# Fitting a nanobody to a bacterial ester cyclase

A site that mixes oily side chains with charged groups and backbone poses a chemical dilemma. Covering nonpolar surface is favorable, but every polar group buried along with it gives up water and needs a new partner. Our target, a bacterial ester cyclase, presents such a site to a nanobody. All structures here are computed, and every verdict on binding is a prediction drawn from a modeled interface, not a measurement.

Target sequence: MQRSPLWLEYSLSGRKRGRSVTEDEAIEVARGIVACDNARDLEGYRALLWDDYHAEVNGAEGVTSGDAEADSLARYWRGFSDGYAAEELVVASGNIVTMRYRLTGTNDGEMEGRPATGRKIDVAGCTIFEVEEGRVRRVFRYLDVFTWLGQLGMLPADDT

Starting nanobody: EVQLVESGGGLVQPGGSLRLSCTASGMLLREFIVGWYRQAPGNQRELAATIAPSGNTIYADSVKGRFTISRDKNTVYLQMNSLKPEDTAVYYCHLIRFLGHLVFSDYWGQGTQVTVSS

Folding the sequences together gives this model.
Amino acid sequence: MQRSPLWLEYSLSGRKRGRSVTEDEAIEVARGIVACDNARDLEGYRALLWDDYHAEVNGAEGVTSGDAEADSLARYWRGFSDGYAAEELVVASGNIVTMRYRLTGTNDGEMEGRPATGRKIDVAGCTIFEVEEGRVRRVFRYLDVFTWLGQLGMLPADDT
Amino acid sequence: EVQLVESGGGLVQPGGSLRLSCTASGMLLREFIVGWYRQAPGNQRELAATIAPSGNTIYADSVKGRFTISRDKNTVYLQMNSLKPEDTAVYYCHLIRFLGHLVFSDYWGQGTQVTVSS
């Protein structure tokens, strides 16, 4: 007998959450996240996250609070002042939203101790959002990191 | 804090082989993009090989077919065959993990010398 993931059993079995989010409402929360990012609205972005927000990034644990997620967003904006996320596909099943998107921008600022490179990025991403009571509780984020690293010159030189 | 310990460097004749190891204490390397970089005297540090969490690998053209990157739980390896004098360099392991958006942490080893000479 296979067991459900522990987080799913805990989420379904004992929580007090009020009414469930409809699929259309869950999609609008996910779209709200992208809209706040693109508008550089940090306060609006943070308001769409639970305090105990949790991110998984490329299969590994990322940030584990809404405050840390907002901080990571602000650090990304510093490195890519023209960064933009374009929605390409969105689907939902209950409170789970999957969004495919494309990230573009120019590395025009300092990034994790590395000076700006002036290089452009254009990478695919996919995020699964877990939405509860109008806010994002958890994400699973997948980014095309080899394309991104190559674009920023962090892999062997691009020969033509 | 992550500590990286490289080993396996040394002096070898042309055509010989070496196997470099990089051990990351207290962590699982499958969560990182792991690379071997090298720097010869007077040159910039360059990527030789990298392996992603997915297992996908990329090699510099100068080492393709001669070097193989692999990993286990907490150690990454660089098998270097058919070594040439041009492979003489300090070899560094490098780990990258993404935390959130495009924000990452990275770590460098202290380096291990590889010398290929007759």

Numbering runs sequentially along each chain, without an antibody scheme. Each step alters the parent sequence, meaning the best design so far, and substitutions always refer to the binder.

## CDR3 and its neighboring loops

With Leu99→Val/Val103→Thr, the binder appears in the model to bind more tightly. Val99 keeps the backbone hydrogen bond to target Val63 and adds contact with target Gly62. Thr103, similar in shape to valine, still lies against the target's Ser72, Arg75 and Tyr76 but now hydrogen-bonds to the serine. Either could explain the gain, and both enter the parent sequence.

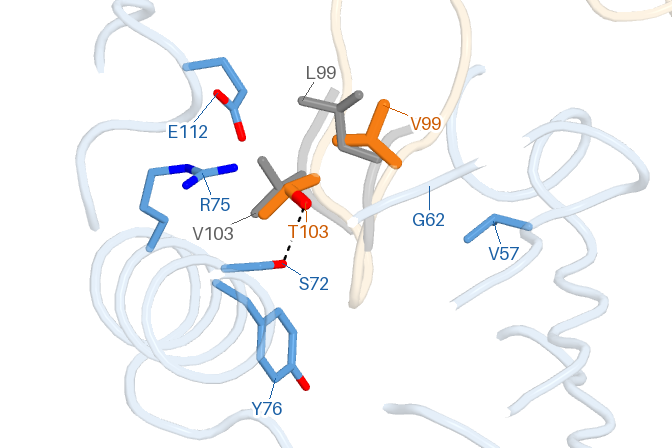
Leu99→Val and Val103→Thr near target Gly62, Ser72 and Tyr76, with old side chains gray, new ones orange and target residues blue. Each close-up shows one of several predicted models, with close polar atoms joined by dashes; the text follows the consensus of the predictions, so the two can differ.

Phe98→Met/Gly100→Asn/Leu102→Ile, compared with the parent sequence, is predicted to reduce affinity. Asn100 forms hydrogen bonds to the target's Glu69, Ser72 and Arg141, and Ile102 reaches target Phe80 and Ile121. However, the backbone bonds from binder residues 99 and 101 disappear, suggesting that the new contacts cost the loop its seating. The variant is dropped.

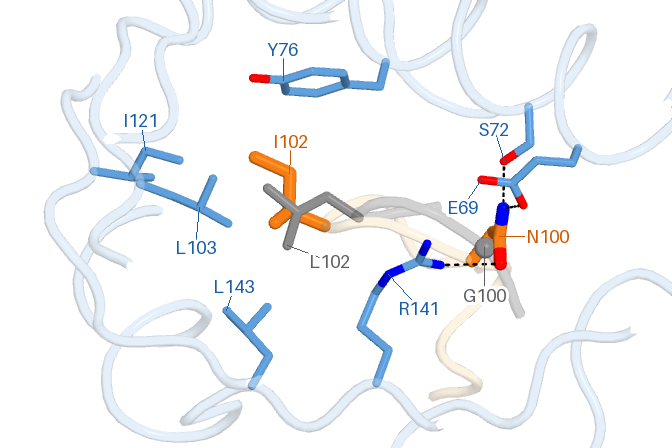
Gly100→Asn and Leu102→Ile among target Glu69, Ser72, Tyr76 and Arg141.

All told, the Ile33→Val/Asn56→Arg/Asp106→Glu variant is expected to bind more strongly. Val33 gives up target Val145 while keeping Phe146 and Leu149. Arg56 rests on that phenylalanine, which asparagine only grazed, and Glu106 retains the salt bridge to target Arg114. All three are carried forward, their separate contributions unknown.

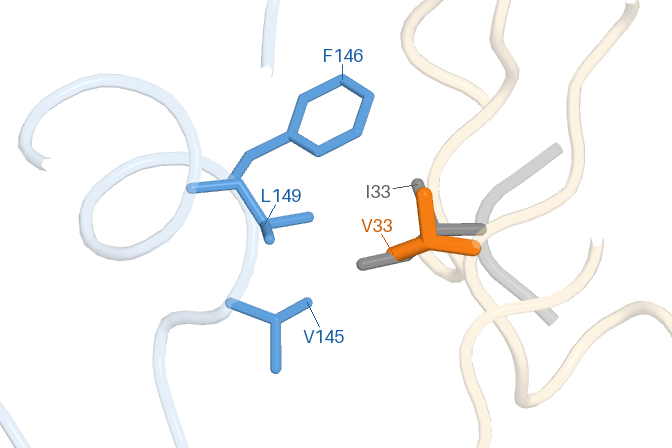
Ile33→Val beside target Val145, Phe146 and Leu149.

The predicted effect of Phe98→Tyr/His101→Tyr on affinity is detrimental. Binder Tyr98 keeps the same partners, while binder Tyr101 preserves histidine's hydrogen bonds and adds packing against the target's Asp37 and Arg141. Binder Phe104 loses a backbone bond to target Glu112, but the contacts offer no clear explanation. The parent sequence stands.

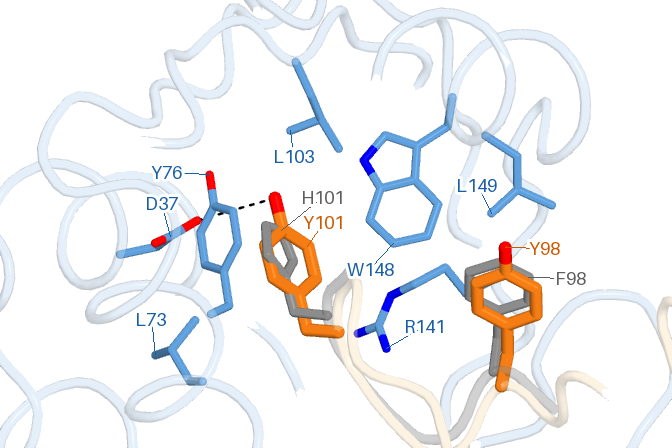
Phe98→Tyr and His101→Tyr with target Asp37, Tyr76, Arg141 and Trp148.

The modeled grip of the Tyr59→Asp/Glu106→Val variant loosens. Binder Tyr59 hardly met the target, and aspartate makes no lasting contact. Val106 has no charge to pair with target Arg114, so the lost salt bridge is the likelier cause. Neither is kept.

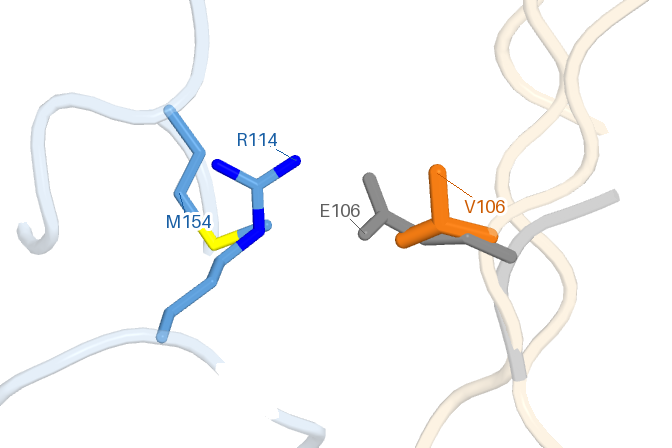
Glu106→Val near target Arg114 and Met154.

When it comes to Glu31→Arg/Ala52→Leu/Phe98→Leu, predicted binding gets better. Arg31 hydrogen-bonds to the backbone of target Gly59 and reaches Ala60. Leu52 offers a larger nonpolar side chain to target Phe146, while Leu98 keeps the target's Val57, Val145 and Trp148 and adds Asn58. The trio joins the parent sequence.

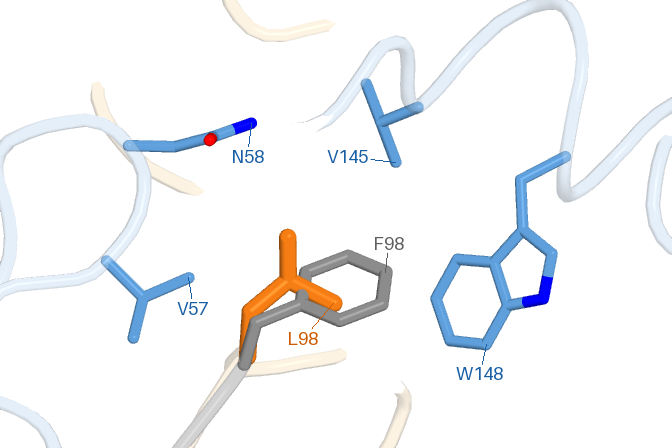
Phe98→Leu among target Val57, Asn58, Val145 and Trp148.

## The surfaces around target Trp148

With Leu98→Phe/Leu102→Tyr/Phe104→Asn, the binder appears in the model to bind less tightly. Binder Tyr102 gains a hydrogen bond to target Tyr101 but leaves target Trp148, and Phe98 loses target Asn58. Small, polar Asn104 abandons most of the patch that phenylalanine covered: the target's Met111, Glu112, Trp148 and Met154. Lost nonpolar burial is a plausible cause, and the variant is discarded.

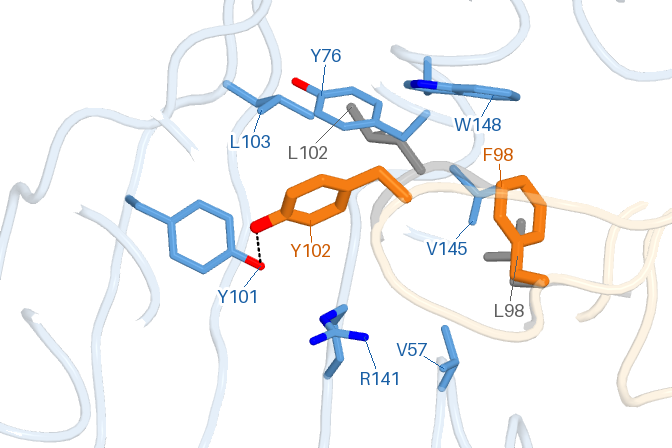
Leu98→Phe and Leu102→Tyr near target Val57, Tyr76, Tyr101 and Trp148.

Pro53→Arg/Phe104→Tyr is predicted to lower affinity relative to the parent sequence. Arg53 bonds to the backbone of target Asn58, but CDR1 loses its packing on the target's Gly59 and Ala60. Tyr104 loses target Met111 and the backbone bond to Glu112. Either disturbance could be responsible, and neither substitution is retained.

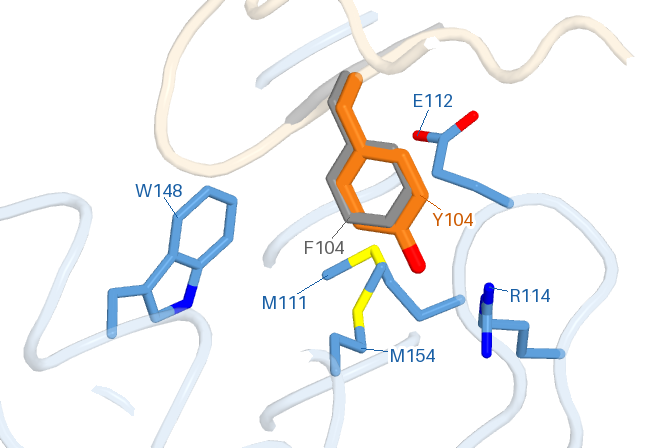
Phe104→Tyr beside target Met111, Glu112, Trp148 and Met154.

Overall, the Pro53→Met/Ile58→Leu/Phe104→Arg variant is computed to bind more weakly. Met53 only brushes the target, and Leu58 trades target Phe146 for Leu155. Arg104 forms a salt bridge with target Glu112, but loses Met154 and sits near the like-charged Arg114. A new ion pair evidently need not repay its side effects, so the parent sequence stays.

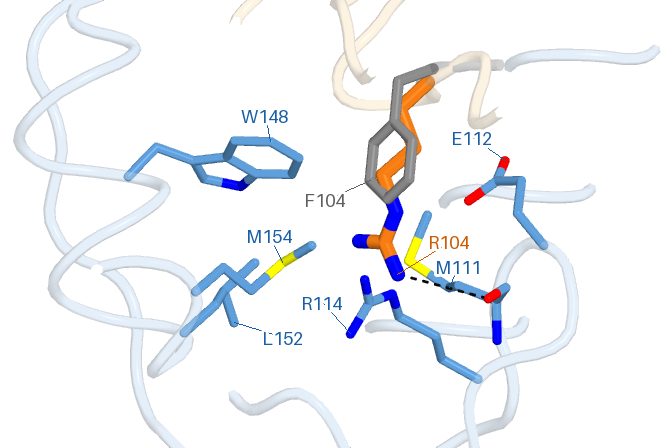
Phe104→Arg among target Glu112, Arg114, Trp148 and Met154.

The expected effect of Ile58→Val/His101→Leu is beneficial. Val58 holds the target's Phe146 and Pro156 with a smaller side chain. Leu101 keeps target Tyr76 and Leu103, exchanging Leu73 for Arg141. Histidine has no steady hydrogen bond in the parent sequence, so leucine may avoid burying an unpartnered polar ring. Both are adopted.

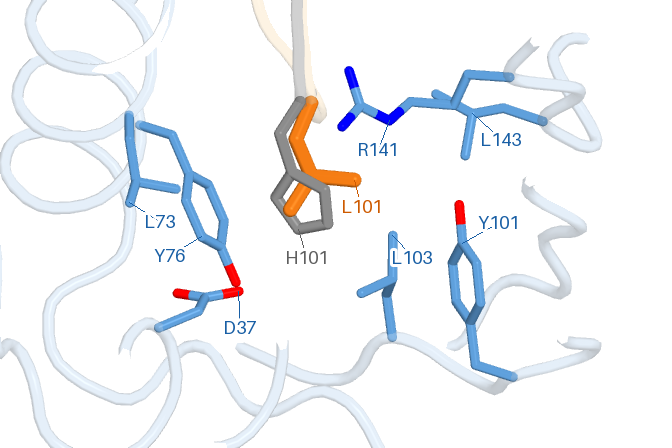
His101→Leu near target Tyr76, Leu103 and Arg141.

The predicted grip of the Pro53→Val/Leu98→Asp/Glu106→Asp variant loosens sharply. No reliable bound arrangement emerges, so there are no new contacts to read. Asp106 paired with target Arg114 in the starting design, which makes Asp98 a stronger suspect: it would put a charge against the target's Val57, Val145 and Trp148. The variant is rejected.

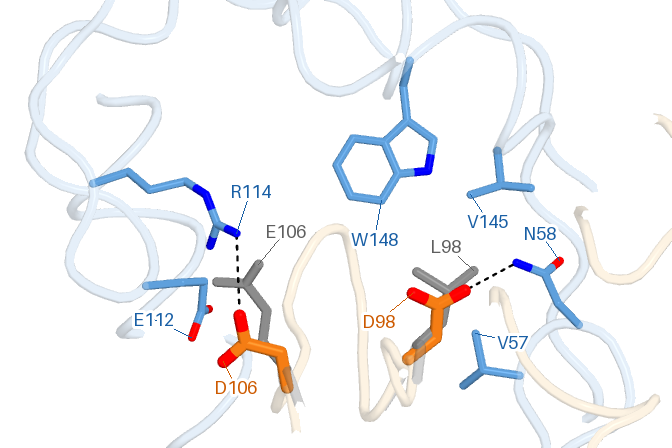
Leu98→Asp and Glu106→Asp with target Val57, Arg114, Val145 and Trp148.

As for His94→Asp/Leu98→Met/Leu101→Met, predicted binding stays about where it was. Asp94 gains a salt bridge to target Arg114, while binder Arg97 loses one to target Glu61. The methionines keep most of the leucines' nonpolar partners. Gains and losses may cancel, and the parent sequence is unchanged.

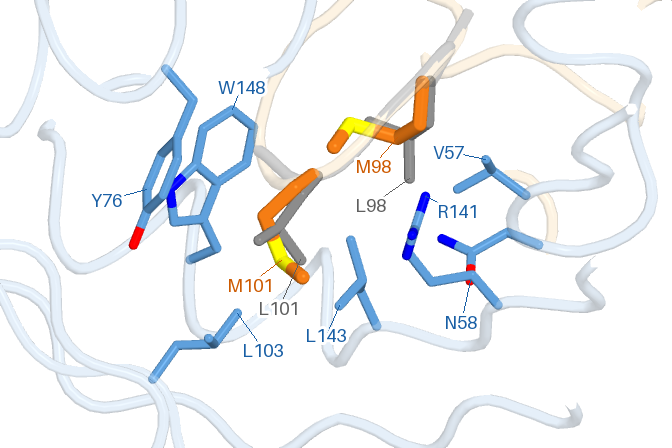
Leu98→Met and Leu101→Met near target Val57, Tyr76, Leu103 and Trp148.

## The strand edge and the CDR3 tip

With Phe32→Arg, the binder appears in the model to hold the target more tightly. Arginine keeps the contact with target Ala60 and adds a hydrogen bond to the backbone of Glu61. Binder Arg97 gives up that glutamate and bonds to the backbone of target Gly62. This lone substitution earns the credit, probably because arginine can both pack and donate a hydrogen bond. It enters the parent sequence.

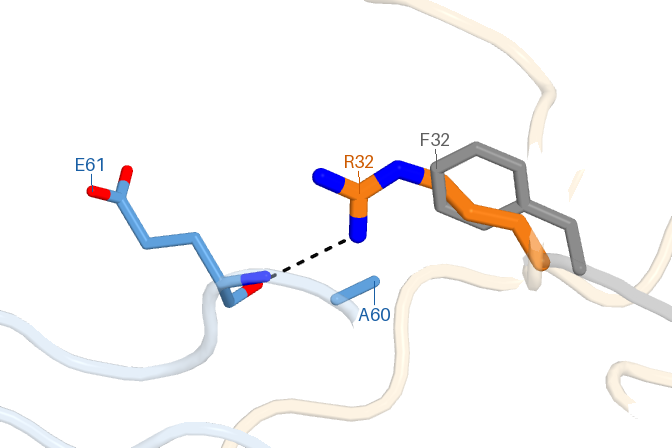
Phe32→Arg beside target Ala60 and Glu61.

Arg32→Phe/Tyr59→Trp/Leu102→Phe is predicted to reduce affinity greatly. Phe32 forfeits arginine's backbone bond, and Trp59 remains peripheral. Phe102 reaches the target's Ile121 and Val123, while several binder contacts elsewhere lapse. The reversal at position 32 probably contributes, and the ring at 102 may strain the fit. None is kept.

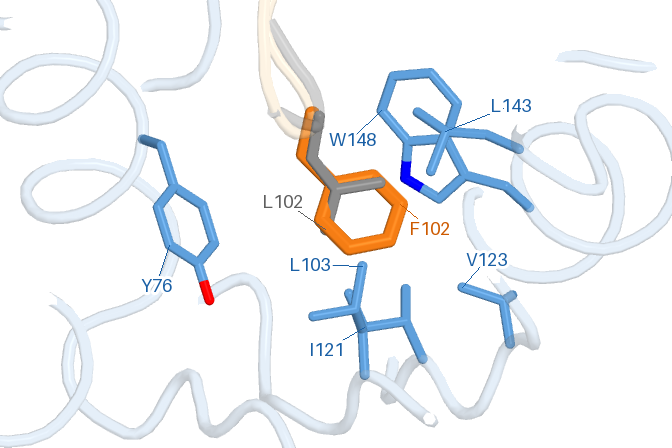
Leu102→Phe among target Tyr76, Ile121, Val123 and Trp148.

On balance, the Arg97→Thr/Leu102→Met variant is expected to bind more weakly. Short Thr97 loses the bond to target Gly62. Met102 keeps leucine's partners, although binder Leu101 slips off target Tyr76. Either change could matter, and the parent sequence stands.

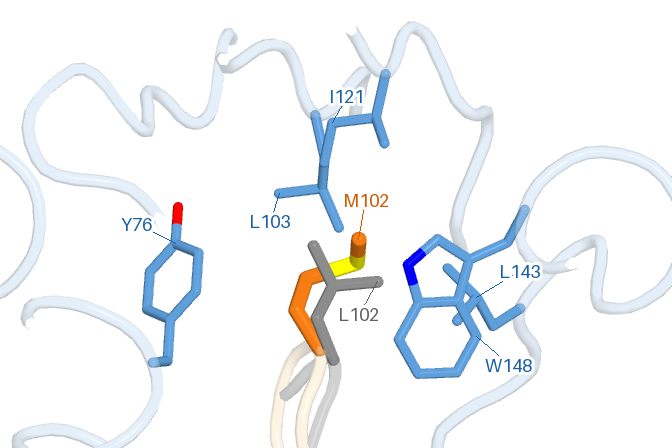
Leu102→Met near target Tyr76, Leu103 and Trp148.

The computed effect of Arg31→Gln/Leu102→Ile/Thr103→Met is detrimental. Gln31 still touches target Gly59, and Ile102 exchanges target Leu103 for Phe80 and Leu143. Met103 covers more surface but surrenders the hydrogen bond to target Ser72. Broader packing apparently fails to compensate, and the variant is set aside.

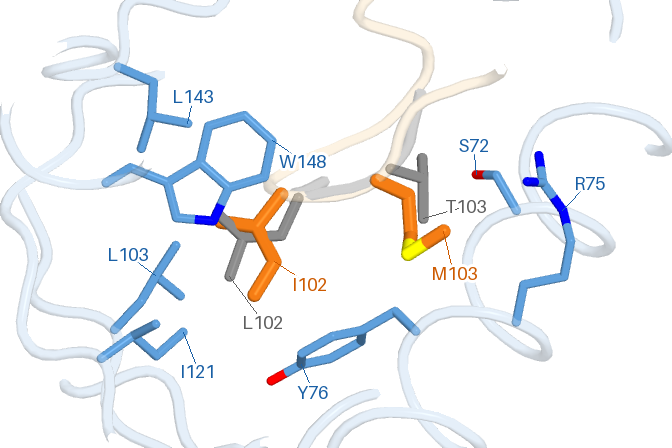
Leu102→Ile and Thr103→Met with target Ser72, Tyr76, Leu103 and Leu143.

## CDR2 and the target's tail

The modeled grip of the Arg31→Leu/Val58→Ile variant loosens. Leu31 still meets target Gly59 and Ile58 adds target Leu155, while binder Pro53 loses target Asn58. These small shifts do not clearly explain the result. Both are dropped.

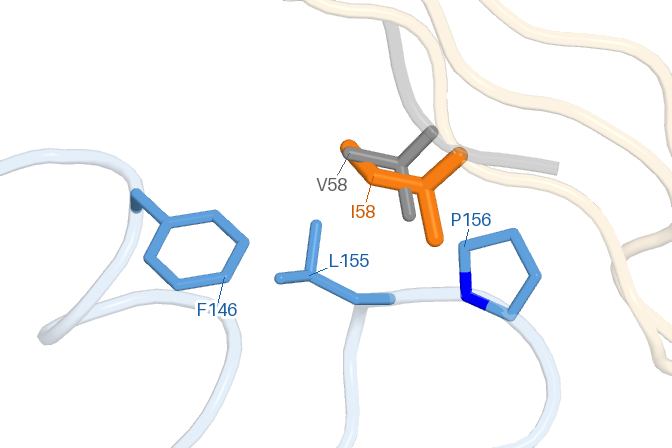
Val58→Ile beside target Phe146, Leu155 and Pro156.

Now, with Tyr59→Glu, predicted binding stays roughly where it was. Both side chains merely skim target Pro156, consistent with a position that contributes little. The parent sequence is retained.

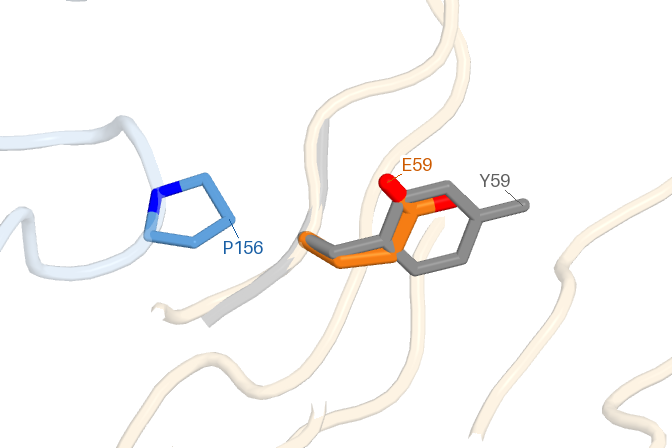
Tyr59→Glu near target Pro156.

## What the site asks of a binder

The best design is the one produced by Phe32→Arg. It has a confidently modeled interface and is predicted to bind far better than the start.

Final nanobody: EVQLVESGGGLVQPGGSLRLSCTASGMLLRRRVVGWYRQAPGNQRELAATILPSGRTVYADSVKGRFTISRDKNTVYLQMNSLKPEDTAVYYCHLIRLVGLLTFSEYWGQGTQVTVSS

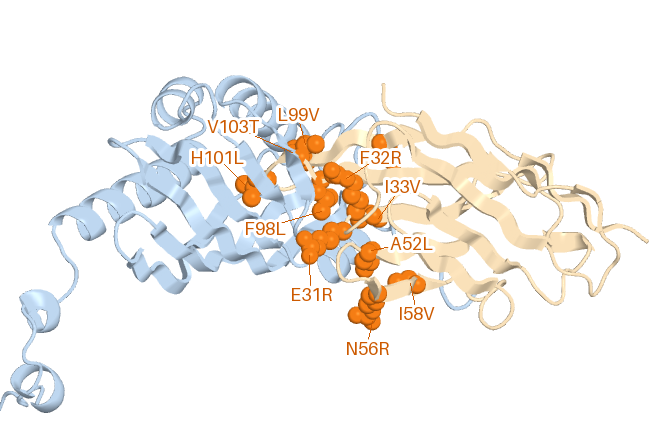
The whole final complex, with the target pale blue, the binder pale orange and side chains that differ from the start as orange spheres.

The predictions favor a nonpolar CDR3 core, with Leu98, Leu101, Leu102 and Phe104 covering the surfaces around the target's Tyr76 and Trp148. Every variant replacing binder Leu102 or Phe104 fares worse, though always alongside other substitutions. Target Phe146 is covered by the binder's Leu52, Arg56 and compact Val58.

Around this core, the predictions favor well-placed polar partners: binder Thr103 for target Ser72, Glu106 for target Arg114, and the backbone of Val99 for target Val63. Arginines at binder positions 31, 32 and 97 suit the target's stretch from Gly59 to Gly62, with Arg32 the only gain demonstrated in isolation.

The models argue against charge at binder position 98, larger rings at 102, polar replacements at 104 and loss of the acid at 106. Above all, they disfavor new contacts bought by disturbing existing packing and backbone bonds.